Interviewer: A tyrosine sits on a strand of this site, with acidic and basic side chains nearby. It belongs to the target, archaeal 50S ribosomal protein L6, whose sequence here is: MEKRIALPEGFEAEVKNSTIMLRYGGKEEKKSFRTKNVEIEVEDSAVVVKGVNEKRKTNAIVNTIAKHIRNLIEGLSRGYEYKMRIIHSHFPMNVQVSGKEVIITNFTGEKKPRKAKIIGENTTVQVKGKDVIIRGTNKEHVGQTAANIELATRVKRKDLRIFQDGIYLVERGLVEHEQK

The starting design is a 67-residue helical minibinder: SEELYRAMYEATKEFAKAAFKNGASAKTLKGILNTLRELARASPKLRDEGRELFGKTHVHLEKVEAQ

Folding the sequences together gives this model.
Amino acid sequence: MEKRIALPEGFEAEVKNSTIMLRYGGKEEKKSFRTKNVEIEVEDSAVVVKGVNEKRKTNAIVNTIAKHIRNLIEGLSRGYEYKMRIIHSHFPMNVQVSGKEVIITNFTGEKKPRKAKIIGENTTVQVKGKDVIIRGTNKEHVGQTAANIELATRVKRKDLRIFQDGIYLVERGLVEHEQK
Amino acid sequence: SEELYRAMYEATKEFAKAAFKNGASAKTLKGILNTLRELARASPKLRDEGRELFGKTHVHLEKVEAQ
């Protein structure tokens, strides 16, 4: 199986040691693929993903790698934006960004802060009122950052307030470019 | 049974989609939240799967109550 992913204008791609590196707009993303059954090359302004055989497992890996590459292109060109909502009942939680960490205080009245790591150099978190907005060029990093925030604000099932208090992912998407 | 809870969750998800599209009342949105809470208590898997729908439903409820 062979998949060709066209590189939009302004993209640069390089493959070295089973790692693809994509660059666009002064930003860079890379992804390593640990398989001997798939070859990745840059040809004629396209990334080519080619399986060494036609086995179902190999074809599935080709499709997965091709999807990762398309996600990187989309992230570098537009950017990913996930929106989360702060929900609390009795204890207003406070959410702050400090370096590559999100710090949540007063969660369910707890004195000890809860912390979530921001994943990836191109990933940013902005708190706007009740909204926590995660932006980045790498879909996996944006998604993992959202997951880290959710897990940091997860309480035990037996607490009746558990099903209200938390930071919830409510929207997944791409950055809107509406500068018109 | 887990199968029953799964069926209830899928039905609730489809009901919530229609409710969001058609501008459901606060009472309806609160009902969806309550169902998702009960499913989350009954099934750890549905707690995790239902978090996004719970958050979205809560956002819709906040909008309706702010009017």
């Amino acid at each position: 199986m062979e998949k060709r992913i066209a590189l939009p204008e302004g993209f640069e791609a390089e493959v070295k040691n089973s790692t693809i590196m994509l660059r666009y707009g002064g930003k860079e993303e890379k992804k390593s693929f640990r398989t001997k059954n798939v070859e990745i090359e840059v040809e004629d302004s396209a990334v080519v993903v080619k399986g060494v055989n036609e086995k179902r497992k190999t074809n599935a890996i080709v499709n997965t790698i091709a999807k990762h590459i398309r996600n990187l292109i989309e992230g570098l060109s537009r950017g990913y934006e996930y929106k989360m909502r702060i929900i609390h009942s009795h204890f207003p939680m406070n959410v702050q960004v400090s370096g590559k960490e999100v710090i949540i205080t007063n969660f369910t009245g707890e004195k000890k802060p809860r912390k979530a790591k921001i994943i990836g150099e191109n990933t940013t978190v902005q708190v706007k009122g009740k909204d926590v907005i995660i932006r980045g060029t790498n879909k996996e990093h944006v998604g993992q950052t959202a997951a880290n925030i959710e897990l940091a604000t997860r309480v035990k099932r037996k607490d009746l307030r558990i099903f209200q208090d938390g930071i919830y992912l409510v929207e997944r998407g791409l950055v809107e470019h509406e500068q018109k | 049974s887990e199968e029953l809870y799964r069926a209830m969750y899928e039905a609730t998800k489809e009901f919530a989609k229609a409710a969001f599209k058609n501008g459901a009342s606060a009472k309806t949105l609160k009902g969806i939240l309550n169902t998702l809470r009960e499913l989350a208590r009954a099934s750890p898997k549905l707690r995790d799967e239902g978090r996004e729908l719970f958050g979205k439903t809560h956002v819709h409820l906040e909008k309706v109550e702010a009017q």

How do they meet?

Designer: The binder's third helix lies across that tyrosine, Tyr168, and the neighbouring strands, while its second helix reaches a loop around Phe163. Site residues numbered 85 and above are the target's; lower numbers are the binder's. Every structure and binding effect here is computed, and none is measured. Each design is compared with the baseline, the best one so far.

Interviewer: Binder Val59 rests against target Arg85. What does Val59Leu do?

Designer: Predicted binding is reduced. Leucine touches the same arginine and finds no new partner. The contacts leave the loss unexplained, though the shorter side chain may simply fit better.

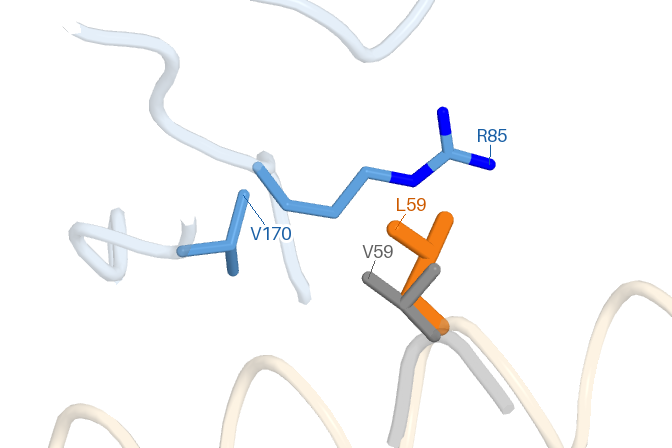
Val59Leu beside Arg85 and Val170, with the old side chain gray, the new one orange and target residues blue. Only one of the repeated predictions is pictured each time, with dashes for its possible hydrogen bonds; some don't hold up in repeat predictions, and the text doesn't count them.

Interviewer: Arg47 lies against target Arg154, despite their like charges, and hydrogen-bonds to the backbone of Val155. Arg51 lies on Tyr168. What about Arg47Glu with Arg51Lys?

Designer: That design is predicted to bind far more weakly, and it has no reliable placement on the target. Glutamate might seem a natural partner for Arg154, but its side chain cannot donate arginine's hydrogen bond. Either change could be responsible.

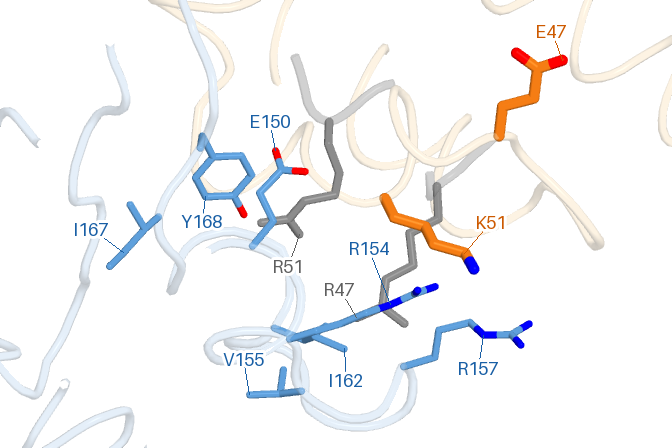
Arg47Glu and Arg51Lys, laid onto the baseline's pose near Arg154, Val155 and Tyr168.

Interviewer: And Arg47Lys with Arg51Met, at those same arginines?

Designer: Predicted binding is greatly reduced. Lys47 stays near Arg154 and touches Phe163, but the bond to Val155 is gone. Met51 contacts Glu150, Phe163 and Tyr168. A positive charge at 47 may be too little without arginine's flat, hydrogen-bonding tip, although the methionine could also be costly.

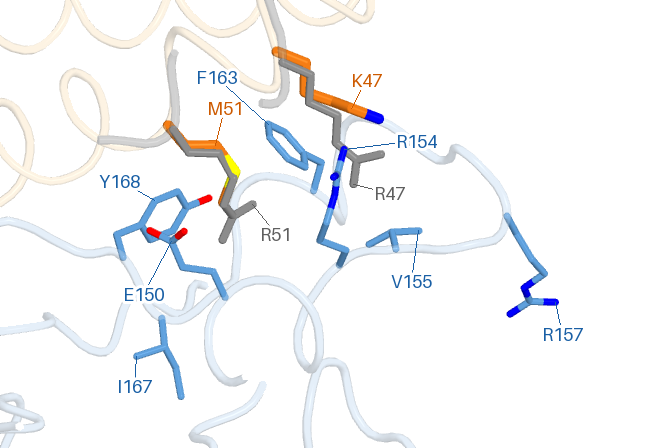
Arg47Lys and Arg51Met with Glu150, Arg154, Val155, Phe163 and Tyr168.

Interviewer: Binder Glu52 forms a salt bridge with target Arg172. Suppose Glu52Phe comes with Arg51Phe, over Tyr168.

Designer: The pair is expected to reduce affinity. Phe51 meets Glu150, Phe163 and Tyr168, and Phe52 lies along the strand from Leu169 to Arg172. Both rings find surface to cover, so a gain at one position could be hidden by a loss at the other.

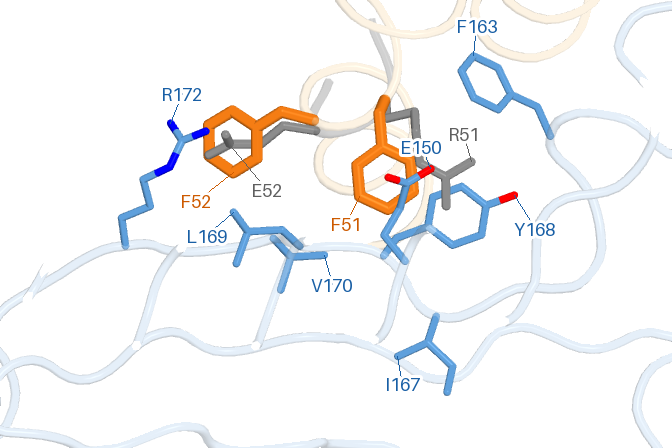
Arg51Phe and Glu52Phe with Glu150, Tyr168, Val170 and Arg172.

Interviewer: What if the arginine on Tyr168 is changed alone, with Arg51Tyr?

Designer: This design is inferior by the score. The new tyrosine touches Glu150 and Tyr168, yet a ring apparently cannot stand in for arginine. A long, positive side chain probably suits a spot offering both an aromatic face and a nearby acid.

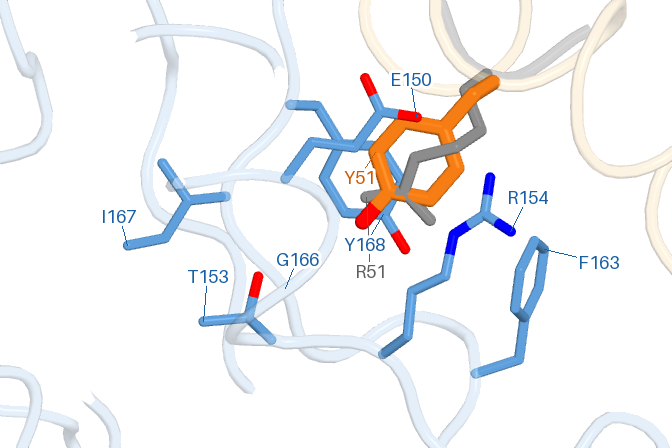
Arg51Tyr beside Glu150 and Tyr168.

Interviewer: Binder Arg41 only grazes Leu160 and Phe163. How does Arg41Gln fare alongside Glu52Asn, at the Arg172 salt bridge?

Designer: It is predicted to bind more weakly. Gln41 rests on Leu160 and makes a backbone hydrogen bond to Arg157, while Asn52 bonds to the backbone of Leu169. These may not repay the lost salt bridge, but the two effects cannot be separated.

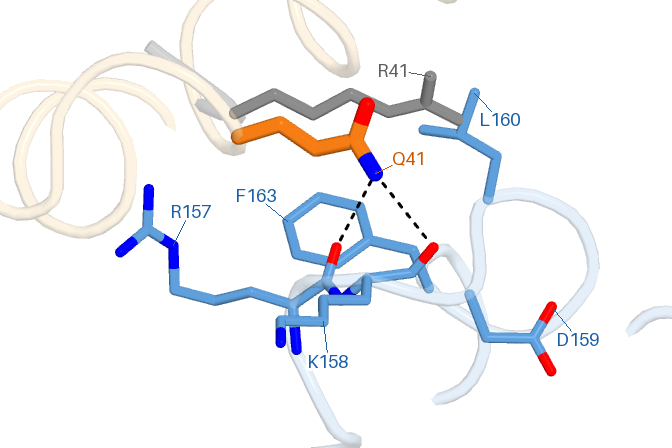
Arg41Gln with Arg157, Leu160 and Phe163.

Interviewer: Take Arg51Phe with Glu52Asp, again at the contacts with Tyr168 and Arg172.

Designer: Predicted binding drops sharply, and no trustworthy pose emerges. Aspartate keeps the charge with less reach, which may compound the loss of Arg51.

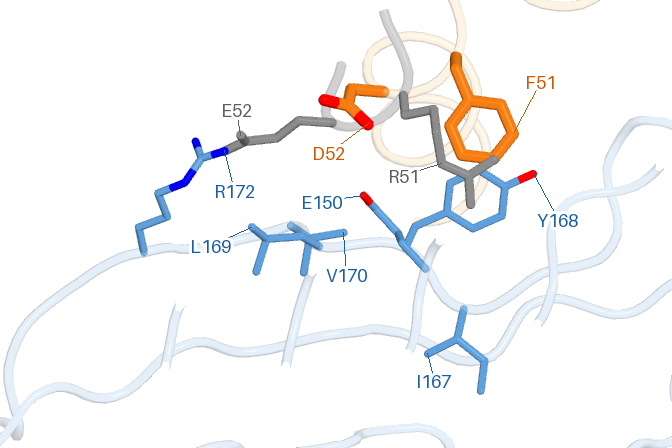
Arg51Phe and Glu52Asp near Glu150, Tyr168 and Arg172.

Interviewer: And Glu52Tyr alone, in place of the glutamate paired with Arg172?

Designer: Predicted binding is improved, and this becomes the baseline. Tyr52 lies along Leu169, Val170, Glu171 and Arg172, and binder Lys56 gains a hydrogen bond to the backbone of Val170. Covering this stretch of strand seems worth more than the salt bridge.

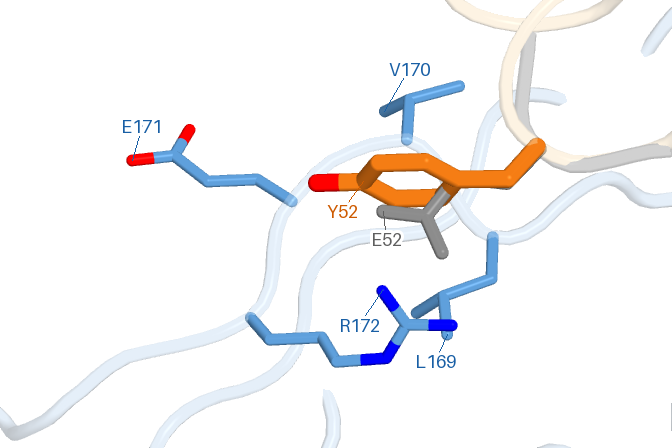
Glu52Tyr with Leu169, Val170, Glu171 and Arg172.

Interviewer: Binder Gly55 makes only glancing contact with Ile87, Tyr168 and Val170. What happens with Gly55Val?

Designer: The design is predicted to bind much more weakly, with its position left uncertain. Those hydrophobic neighbours might suggest a pocket to fill. More likely, glycine lets the helix sit close, and a branched side chain pushes it away.

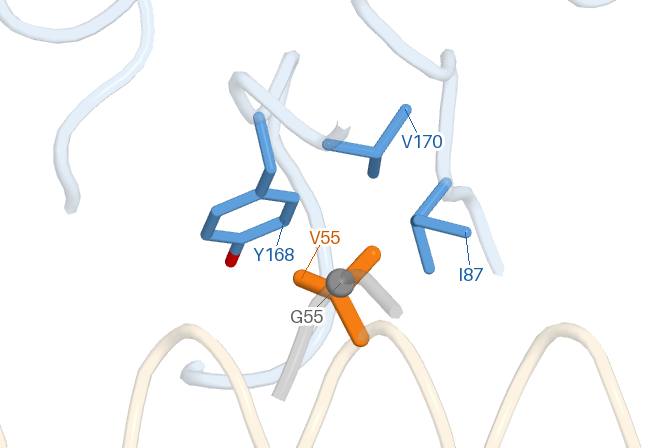
Gly55Val near Ile87, Tyr168 and Val170.

Interviewer: In this baseline, Arg51 also forms a salt bridge with Glu150, and Lys56 both rests on Val170 and bonds to it. What of Arg51Phe with Lys56Leu?

Designer: Together they are expected to reduce affinity greatly, and the binder finds no dependable pose. Neither new side chain can make those polar contacts, which plausibly matters, though their shares are unknown.

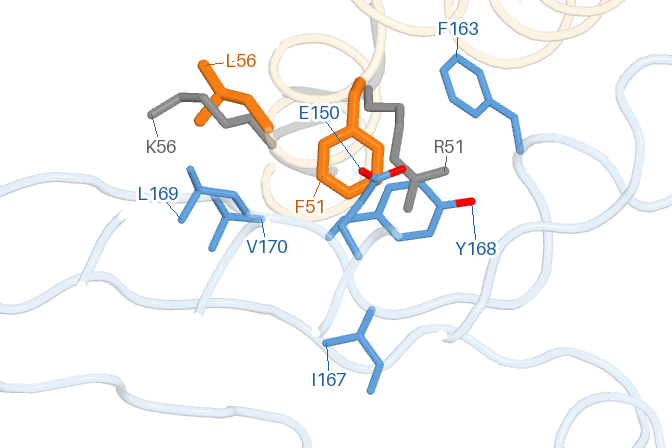
Arg51Phe and Lys56Leu near Glu150, Tyr168 and Val170.

Interviewer: How about Lys56Trp by itself, at that Val170 contact?

Designer: It is far inferior by the score. Tryptophan only brushes Val170. Binder Tyr52 picks up a bond to that residue's backbone but loses Arg172. Lysine's slender chain and charged tip probably fit the strand edge in a way the bulky ring cannot.

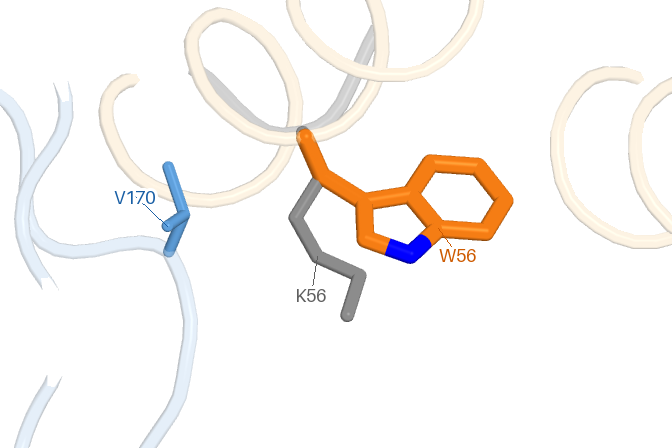
Lys56Trp beside Val170.

Interviewer: Tyr52 covers Leu169 through Arg172. What does Tyr52Phe do?

Designer: Predicted binding is essentially unchanged, and the baseline keeps tyrosine. Phenylalanine covers the same residues, so the ring appears to matter more than the hydroxyl. That also points to Arg51Phe as the likely burden in the earlier design with two new phenylalanines.

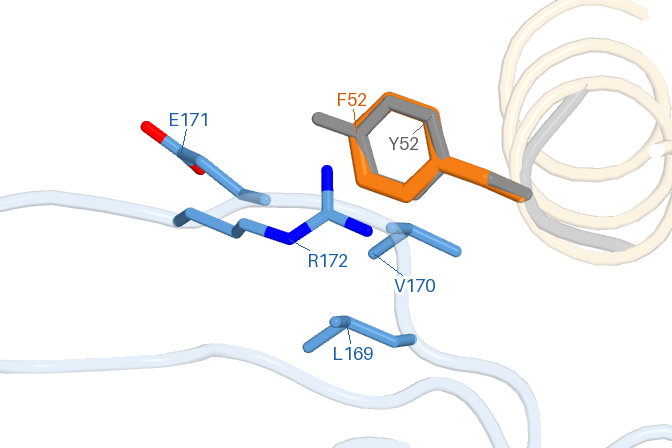
Tyr52Phe with Leu169, Val170, Glu171 and Arg172.

Interviewer: On the second helix, Ala40 touches target Phe163. And Ala40Tyr?

Designer: That change is expected to reduce affinity. The tyrosine holds no consistent contact with the target, and binder Arg37 loses its own contact with Phe163. The larger side chain may disturb how the helix meets the loop.

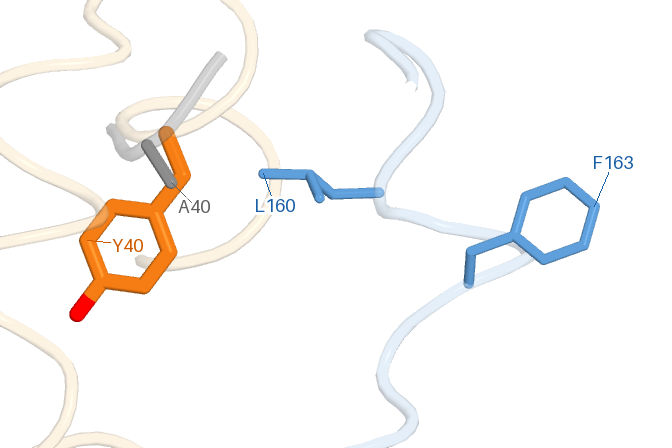
Ala40Tyr near Leu160 and Phe163.

Interviewer: Arg41 now leans on Leu160, and Tyr52 on the strand. What comes of Arg41Leu with Tyr52Leu?

Designer: Predicted binding is reduced. Leu41 keeps Leu160 and adds a backbone hydrogen bond to Arg157, and binder Arg37 reaches Leu160 too. But Leu52 covers only Leu169 and Val170, and Lys56 loses its hydrogen bond. The smaller footprint at 52 is a plausible cause, though it is not isolated.

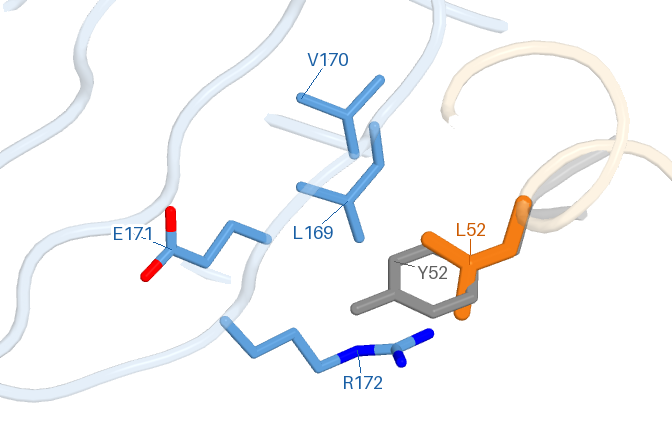
Tyr52Leu with Leu169, Val170, Glu171 and Arg172.

Interviewer: Consider Arg37Gln with Lys56Pro, where the old residues contact Phe163 and Val170 respectively.

Designer: The design is predicted to bind far more weakly, with no convincing pose. Proline removes lysine's hydrogen bond and tends to distort a helix, making it the likelier cause. This says little about glutamine.

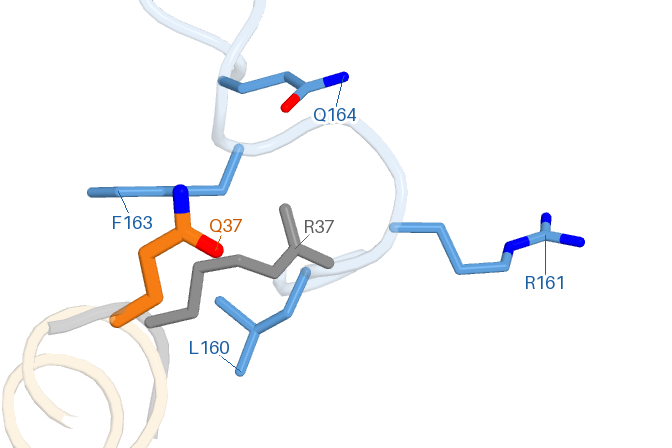
Arg37Gln, laid onto the baseline's pose near Leu160, Arg161, Phe163 and Gln164.

Interviewer: Binder Glu62 forms salt bridges with target Arg85 and Lys130. What about Glu62Ile, with Lys56Thr at Val170?

Designer: Predicted binding falls steeply, and the placement is again unreliable. Isoleucine offers the basic pair no countercharge, and threonine lacks lysine's reach. Both are also beta-branched, which helices tolerate less well, so several causes are possible.

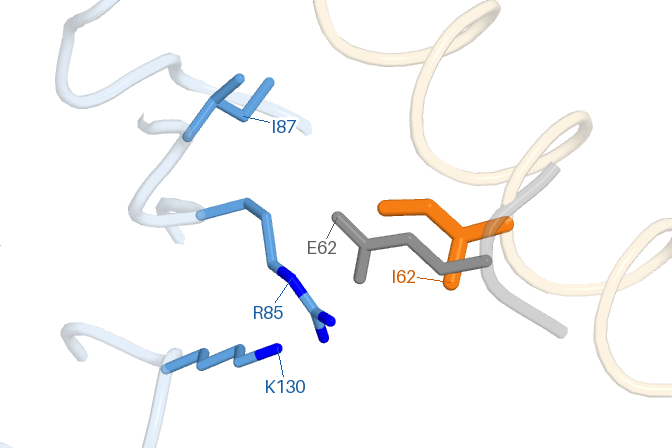
Glu62Ile near Arg85, Ile87 and Lys130.

Interviewer: Then Glu62Ala, at those salt bridges, together with Arg47Lys? Here Arg47 touches Arg154 and Phe163 and bonds to Val155.

Designer: A large loss of affinity is expected. Lys47 contacts only Leu160, and Ala62 scarcely reaches Arg85. Tyr52 gains a bond to the Val170 backbone, but binder Arg37 and Ala40 leave Phe163, and Arg41 ends up near the like-charged Arg161. Losing polar anchors at both ends of the third helix probably lets the binder shift.

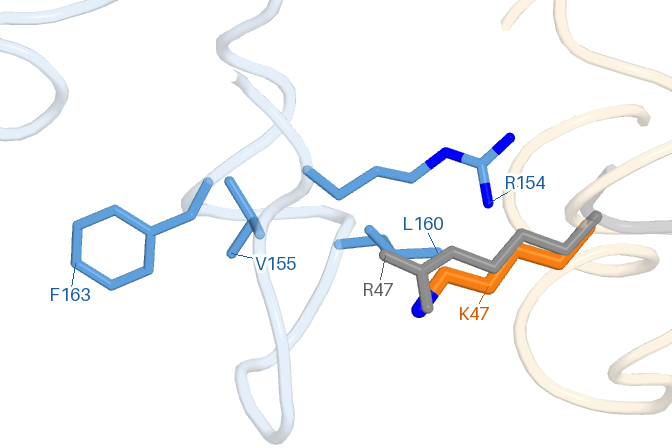
Arg47Lys with Arg154, Val155, Leu160 and Phe163.

Interviewer: Arg37 rests on Phe163, and Arg41 on Leu160. What do Arg37Ser and Arg41Val do together?

Designer: This design is predicted to bind more tightly and becomes the baseline. Ser37 and Val41 both contact target Arg161, as does binder Glu38, which forms a salt bridge with it. Arg47 gains Leu160, while Ala40 loses Phe163. Removing two long, positive side chains may let Arg161 approach, but neither change can be credited alone.

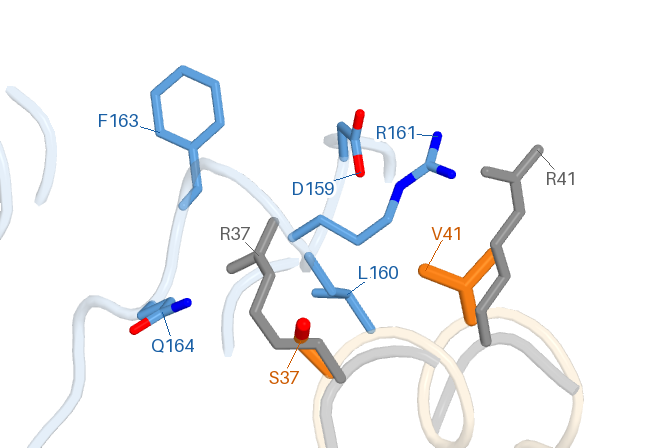
Arg37Ser and Arg41Val with Leu160, Arg161 and Phe163.

Interviewer: Which design is best overall?

Designer: That one, carrying Arg37Ser, Arg41Val and Glu52Tyr. Its modelled interface is confident, and its predicted binding is greatly improved over the start. Its sequence is: SEELYRAMYEATKEFAKAAFKNGASAKTLKGILNTLSELAVASPKLRDEGRYLFGKTHVHLEKVEAQ

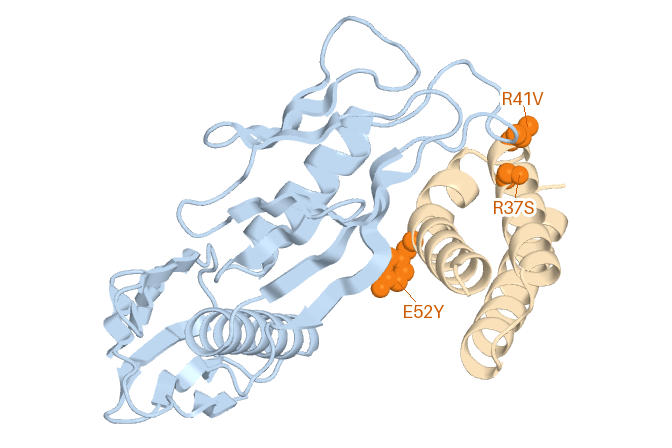
The whole final complex, with the target pale blue, the binder pale orange and side chains that differ from the start as orange spheres.

Interviewer: So what does this target want from a binder?

Designer: The predictions favor an aromatic ring at 52, tyrosine or phenylalanine, along Leu169 to Arg172. Around it they favor arginine at 51 on Tyr168, glycine at 55, lysine at 56 bonding to the Val170 backbone, and valine over leucine at 59.

They also support Arg47 reaching the Val155 backbone and Glu62 facing Arg85 and Lys130, although neither is changed alone. Asp48 pairs with Arg154, Phe54 rests on Gln164 and Tyr168, and His58 meets Ile87 and Gln164, but their importance is untested. On the second helix, serine at 37 with valine at 41 is favored, with Glu38 pairing with Arg161.

The predictions argue against added bulk at 40, 55 or 56, against a ring at 51, and against judging a contact by charge alone: the preferred design gives up the salt bridge to Arg172 and keeps Arg47 beside Arg154.